A glutamine on a helix of bacterial acylphosphatase, the target, stands out in the site studied here: the starting nanobody (VHH) both hydrogen-bonds to it and rests nonpolar side chains against it. Every structure and every effect on binding described here comes from computational prediction, not from measurement.

Target sequence: MKHFNITITGKVQGVFFRKYTLEQAIQLGVKGFVRNEPNGNVYCEVEGEGLELQQFIEWCQKGSPMSDVAKVEIVEGVFRGFTHFTIQR

Starting binder sequence: QVQLQESGGGLVQPGGSLRLSCAASGFTFSSYSMSWVRQAPGEGREWVSDISDNGVMTFYADSVKGRFTIARDNVKNTLYLLMDSLKSDDTAVYYCARNRDFQPGSLEVIDHWGQGTQVTVSS

Backbone model:
């Protein structure tokens, strides 16, 4: 189990990014949250097993259908033990 | 035939900045994710940062977040590590490394290493 803090930059707000992120998280069985940031970024924290977590991160590079992801910056973090994946404000 | 040559290390005061470069040859640089790894005196190797083959995804160890920036130039076949706000704990030999697979934070996927460049942060 690993924990990643993910900052996603680009055309990523107002494009259903968080909704698609939640759907991917449920499909892959990863836990955490996703939110919009005031600066226009999307911020996510995610916890999961190796393969599922890697697939989730690769999805973040693609993003939602209407998005245009320019960068995905990931910082390794301390495991928190999230039990669900949620959309946060 | 794969060659990775680091440069840009040196002696710097705490709070200072350095830019490390790694010149790559003997392979298609743009097809590989790359890493920076460091080794302090008497210590094991510590993963520092990864970058995806196209540069879109970057990963950082918690110990360097907000201070170091990994970048690549796929036209010049060069990997960079921009180091700001340096501390004495950053003193180490820094290695450029090529990953055979993209597994962030893993030293196990590294298939080629550079010779290393020394960074010394005087206290």

Numbering is sequential along each chain rather than by an antibody scheme. Initially, binder V56 and T58 in CDR2 and framework Y60 form backbone hydrogen bonds with the target strand bearing V72, I74 and E76. On the helix, binder N54 bonds to that glutamine, Q61, and binder F102 in CDR3 makes a backbone hydrogen bond to target Q54. Each candidate is made from, and compared with, the best design so far, called the template.

Problem: What does M57S, in the binder's CDR2, do to predicted binding?

Solution: Predicted binding is weaker. Methionine lies against target I57, Q61 and V72, bridging helix and strand, whereas the serine candidate cannot be placed reliably. A small polar side chain probably leaves this largely nonpolar patch unfilled.

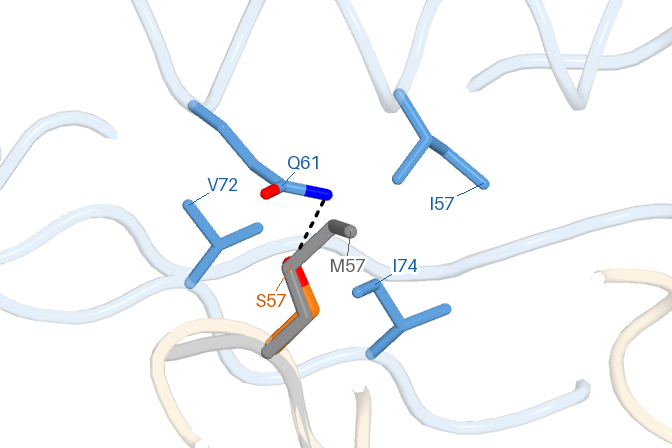
Binder swap M57S, with the old side chain in gray, the new one in orange, and target I57, Q61, V72 and I74 in blue. Here and below, any dashes link polar atoms that lie close in one sampled model; the description keeps to bonds found in a majority of the models.

Problem: How does V56I, which adds one carbon in CDR2, compare?

Solution: It scores level with the template, so valine stays. Isoleucine keeps the backbone bond to target V72 and the contact with K71, but loses valine's contact with Q61.

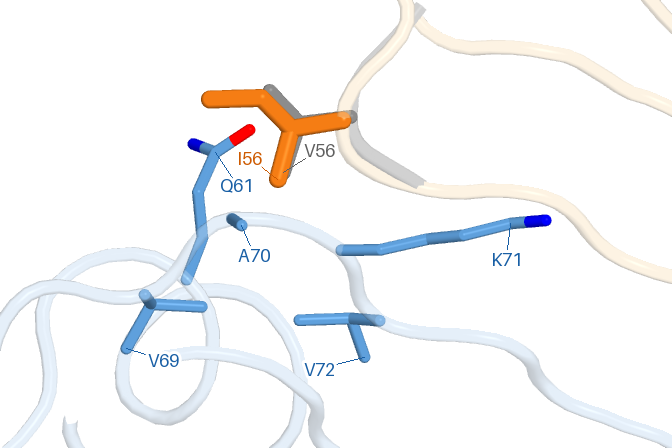
V56I beside target Q61, V69, A70, K71 and V72.

Problem: What follows when F59L replaces a CDR2 ring with a branched chain?

Solution: Computed binding goes up, and this candidate becomes the template. Phenylalanine touches target I57 and I74; leucine keeps only I74. However, binder M57 now reaches I74, and binder P104 settles against target Q54 and I57. The smaller side chain may let CDR3 approach the helix.

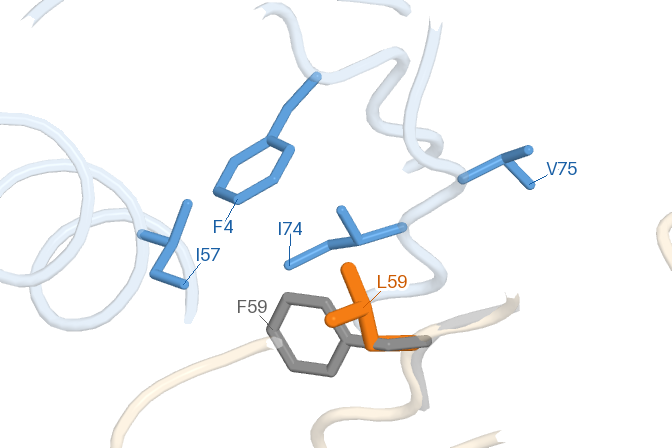
F59L among target F4, I57, I74 and V75.

Problem: How does the CDR3 swap G105P fare?

Solution: It scores below the template. Glycine only grazes target E76, while proline meets K2, but binder W47 loses target E76 and binder P104 loses target I57. Proline's restricted backbone may shift the loop.

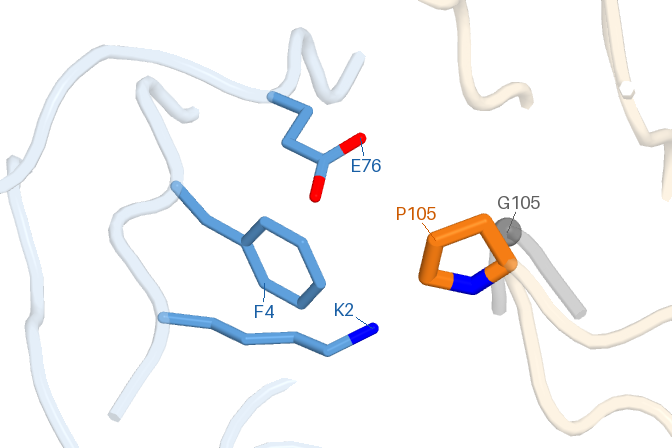
G105P near target K2, F4 and E76.

Problem: What is the effect of L59R in CDR2?

Solution: Predicted binding is far weaker. Leucine sits against target I74, but with arginine no dependable arrangement of the complex emerges. A long, charged side chain is probably costly to bury on this hydrophobic surface.

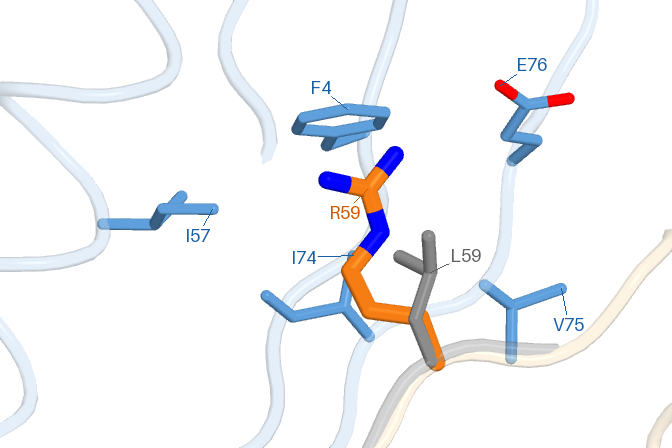
L59R laid onto the template's pose, with target F4, I57, I74, V75 and E76.

Problem: T58W puts a large ring on the binder's paired strand. What happens?

Solution: Computed binding drops sharply. Tryptophan keeps threonine's backbone bonds to target V72 and I74 and adds contact with K71. Meanwhile, binder V56 loses K71 and binder W47 loses target E76, suggesting that the ring displaces a neighbor and disturbs the wider fit.

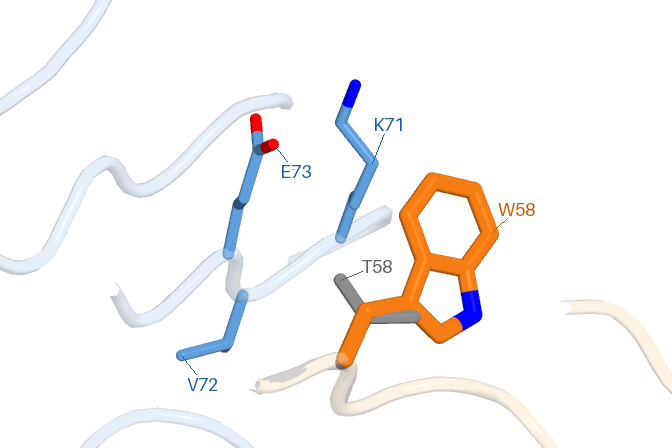
T58W beside target K71, V72 and E73.

Problem: What about T58L at the same position?

Solution: Predicted binding is essentially unchanged, and threonine stays. Leucine preserves the backbone bonds and also leans on target K71 and E73. Nonpolar contact with these charged side chains apparently adds little.

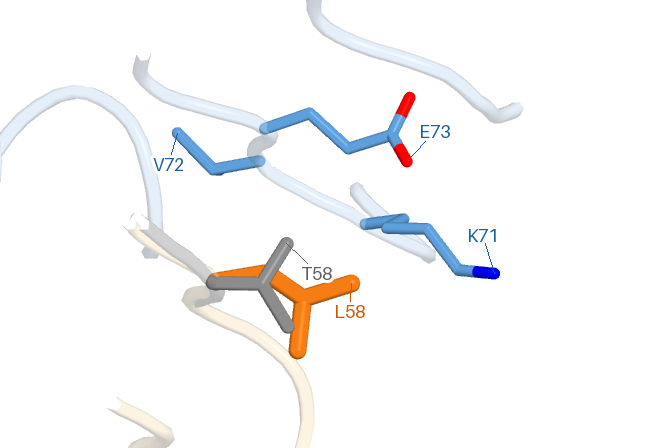
T58L beside target K71, V72 and E73.

Problem: Where does M57I, in CDR2, place the candidate?

Solution: It scores above the template and is carried forward with F59L. Binder I57 retains methionine's contacts with target I57, Q61 and V72, though not I74. Binder N54 regains its hydrogen bond to Q61, while binder W47 loses target E76. A less flexible hydrophobic side chain may fill the patch with less loss of freedom.

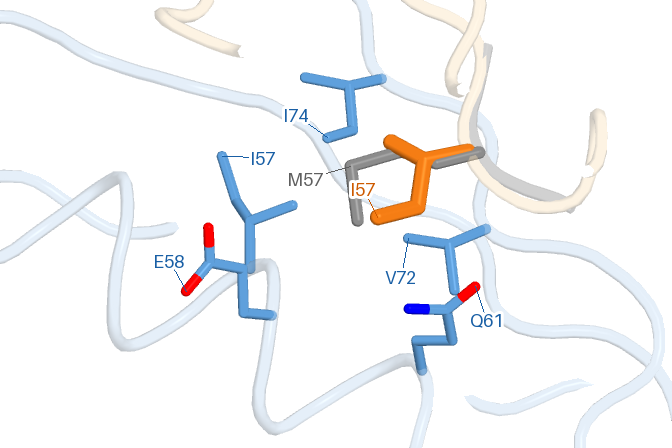
M57I among target I57, E58, Q61, V72 and I74.

Problem: What results from I57A/G105P, which alters both CDR2 and CDR3?

Solution: The pair is computed to be very unfavorable. Alanine keeps target Q61 but no longer reaches target I57 or V72. Proline presses on target K2 and F4, where glycine only brushes K2. Binder N54 loses its bond to Q61, and binder P104 leaves target I57. Lost hydrophobic contact is a plausible cause, but this candidate alone cannot separate the swaps.

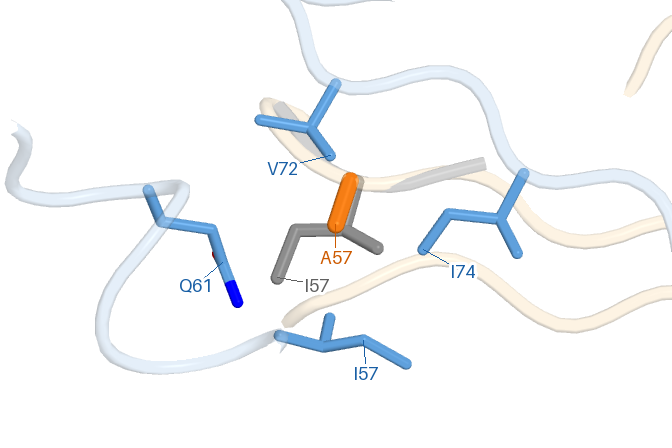
I57A with target I57, Q61, V72 and I74.

Problem: What does G105P do by itself on the current template?

Solution: Computed binding goes down. Proline merely skims target K2, F4 and E76, and binder P104 again loses target I57. The decline is smaller than for the pair, which suggests that I57A carries its own cost.

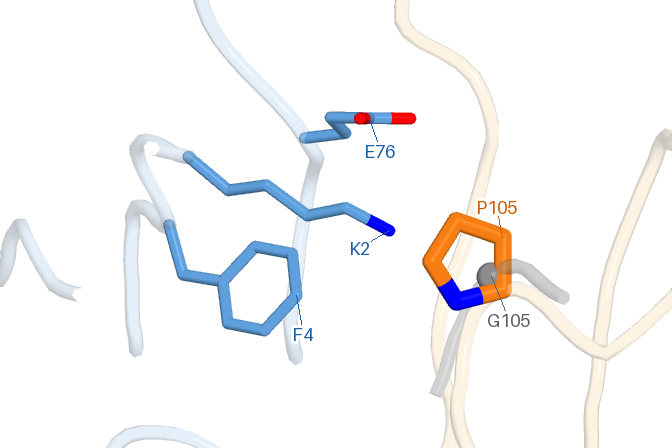
G105P alongside target K2, F4 and E76.

Problem: How does I57S/L59V, shortening two CDR2 side chains, compare?

Solution: This candidate scores below the template. Serine touches and hydrogen-bonds to target Q61 but gives up target I57 and V72, while valine keeps leucine's contact with I74. Binder N54 loses its Q61 bond, and binder P104 loses target Q54 and I57. The new polar bond seems not to repay these losses, though neither swap is isolated.

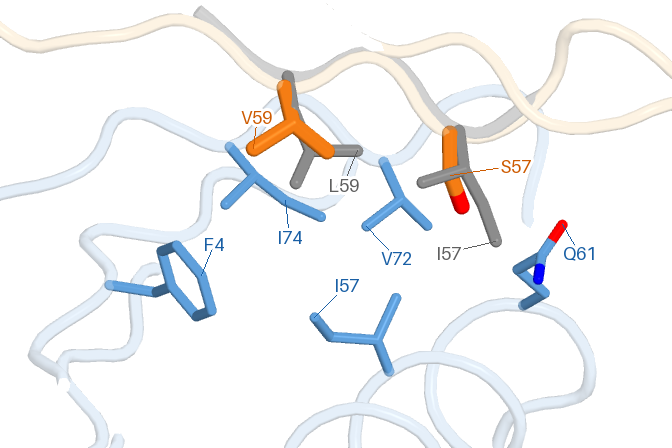
I57S/L59V among target F4, I57, Q61, V72 and I74.

Problem: What happens when T58K brings a positive charge to CDR2?

Solution: Predicted binding is much weaker. The backbone bonds to target V72 and I74 persist, and binder L59 even gains target F4, so the contacts do not explain the result. Repulsion from nearby target K71 is one possibility.

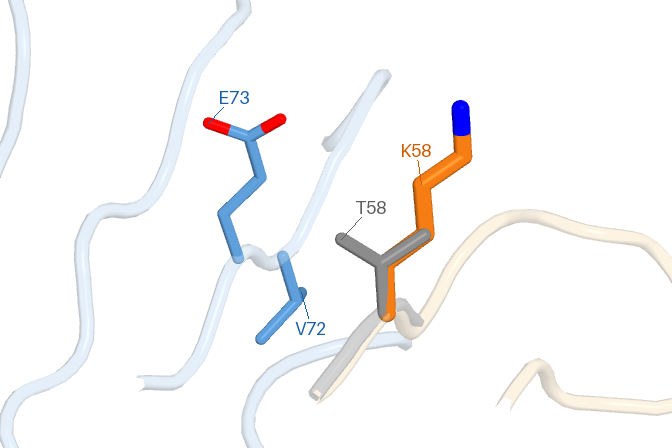
T58K next to target V72 and E73.

Problem: How does S52V/Q103F, with one swap in CDR2 and one in CDR3, fare?

Solution: Computed binding rises greatly, and both swaps join the template. Serine has no steady target contact, and valine only brushes Q61. Glutamine hardly reaches target Q54, whereas phenylalanine covers G50, L51 and Q54. Binder F102 trades its backbone bond to Q54 for contact with target I57 and E58. Aromatic coverage of the helix is a likely explanation, but neither swap is tested alone.

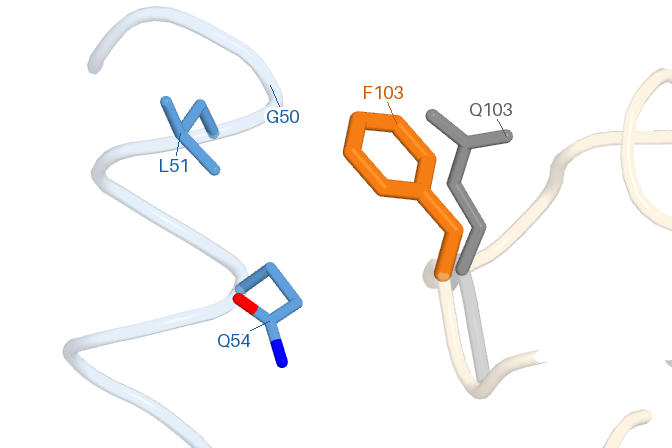
Q103F with target G50, L51 and Q54.

Problem: What is the outcome of V56Q/P104F, in the same two loops?

Solution: It scores far below the template. Glutamine keeps the backbone bond to target V72 but exchanges valine's packing against Q61 and K71 for a hydrogen bond to Q61. Phenylalanine, like proline, touches target F4, Q54 and I57. Binder F102 regains its Q54 backbone bond but loses target I57, and binder F103 loses target L51. CDR3 may sit less snugly on the helix, although either swap could be responsible.

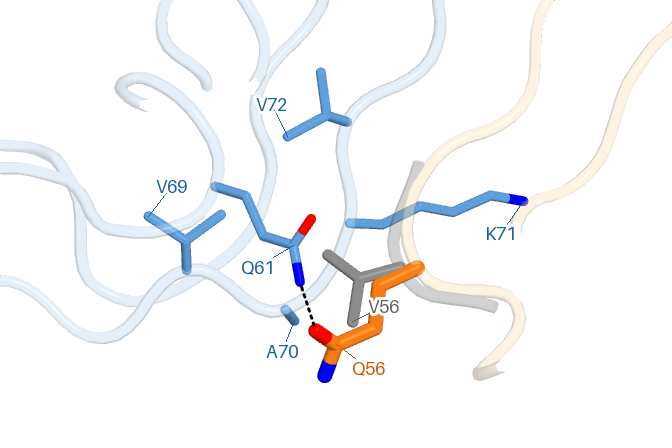
V56Q beside target Q61, V69, A70, K71 and V72.

Problem: What does L59T do in CDR2?

Solution: The swap is computed to be unfavorable. Leucine in this template touches target F4 and I74; threonine reaches only I74. Binder F102 loses target I57 and E58, and binder P104 also loses target I57. Leucine's size and nonpolar character may help support CDR3.

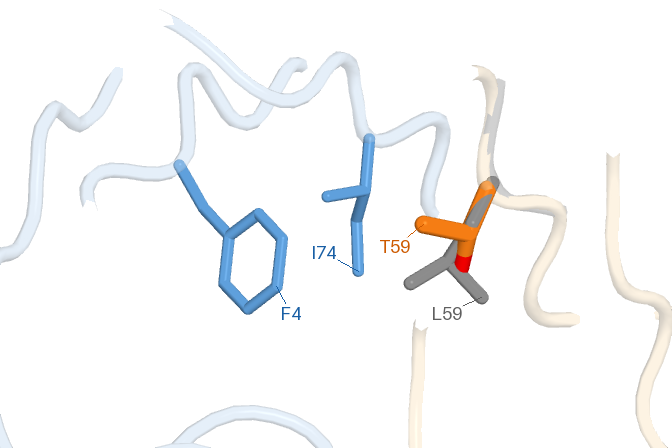
L59T near target F4 and I74.

Problem: How does T58L compare on the template that now carries M57I and S52V/Q103F?

Solution: Computed binding holds about steady, and the swap is not kept. Leucine retains threonine's backbone bonds to target V72 and I74 and adds contact with K71, again without evident benefit.

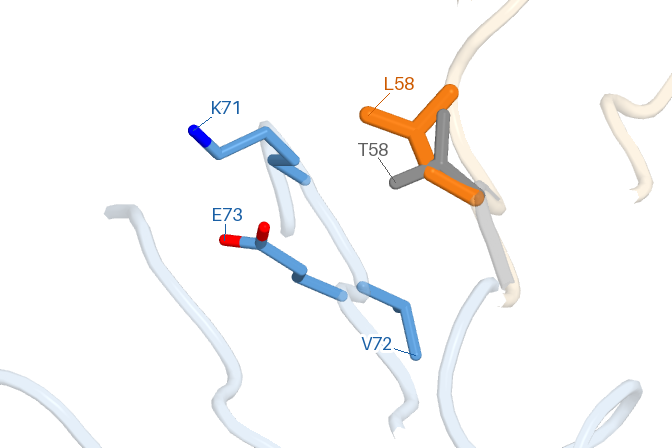
T58L with target K71, V72 and E73.

The best design overall carries S52V/M57I/F59L/Q103F. Its predicted binding is far stronger than that of the starting nanobody, and its interface is modelled with confidence.

Final binder sequence: QVQLQESGGGLVQPGGSLRLSCAASGFTFSSYSMSWVRQAPGEGREWVSDIVDNGVITLYADSVKGRFTIARDNVKNTLYLLMDSLKSDDTAVYYCARNRDFFPGSLEVIDHWGQGTQVTVSS

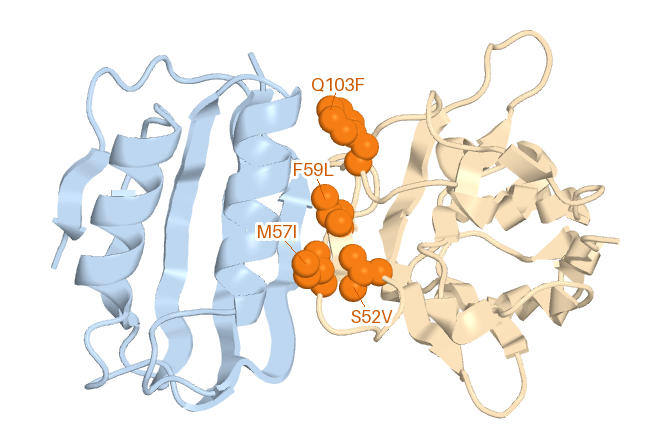
The final complex, with the target in pale blue, the binder in pale orange and the side chains that differ from the start as orange spheres.

Against this target, the predictions favor a binder that pairs with the strand and covers the adjoining helix with nonpolar side chains. Binder V56, T58 and Y60 supply the backbone bonds to target V72, I74 and E76, while binder N54 bonds to target Q61. Position 58 accepts threonine or leucine about equally. Between strand and helix, medium-sized hydrophobic residues do best: isoleucine at binder 57 against target I57, Q61 and V72, and leucine at binder 59 against target F4 and I74. In CDR3, the favored arrangement lays F102, F103 and P104 along the helix, with F103 tested only alongside binder V52.

The predictions disfavor small or polar residues at binder 57, arginine or threonine at 59, tryptophan or lysine at 58, proline in place of G105, and the combination V56Q/P104F. A new contact at the swapped position is worth little in these predictions if CDR3 loses contact with the helix around target I57.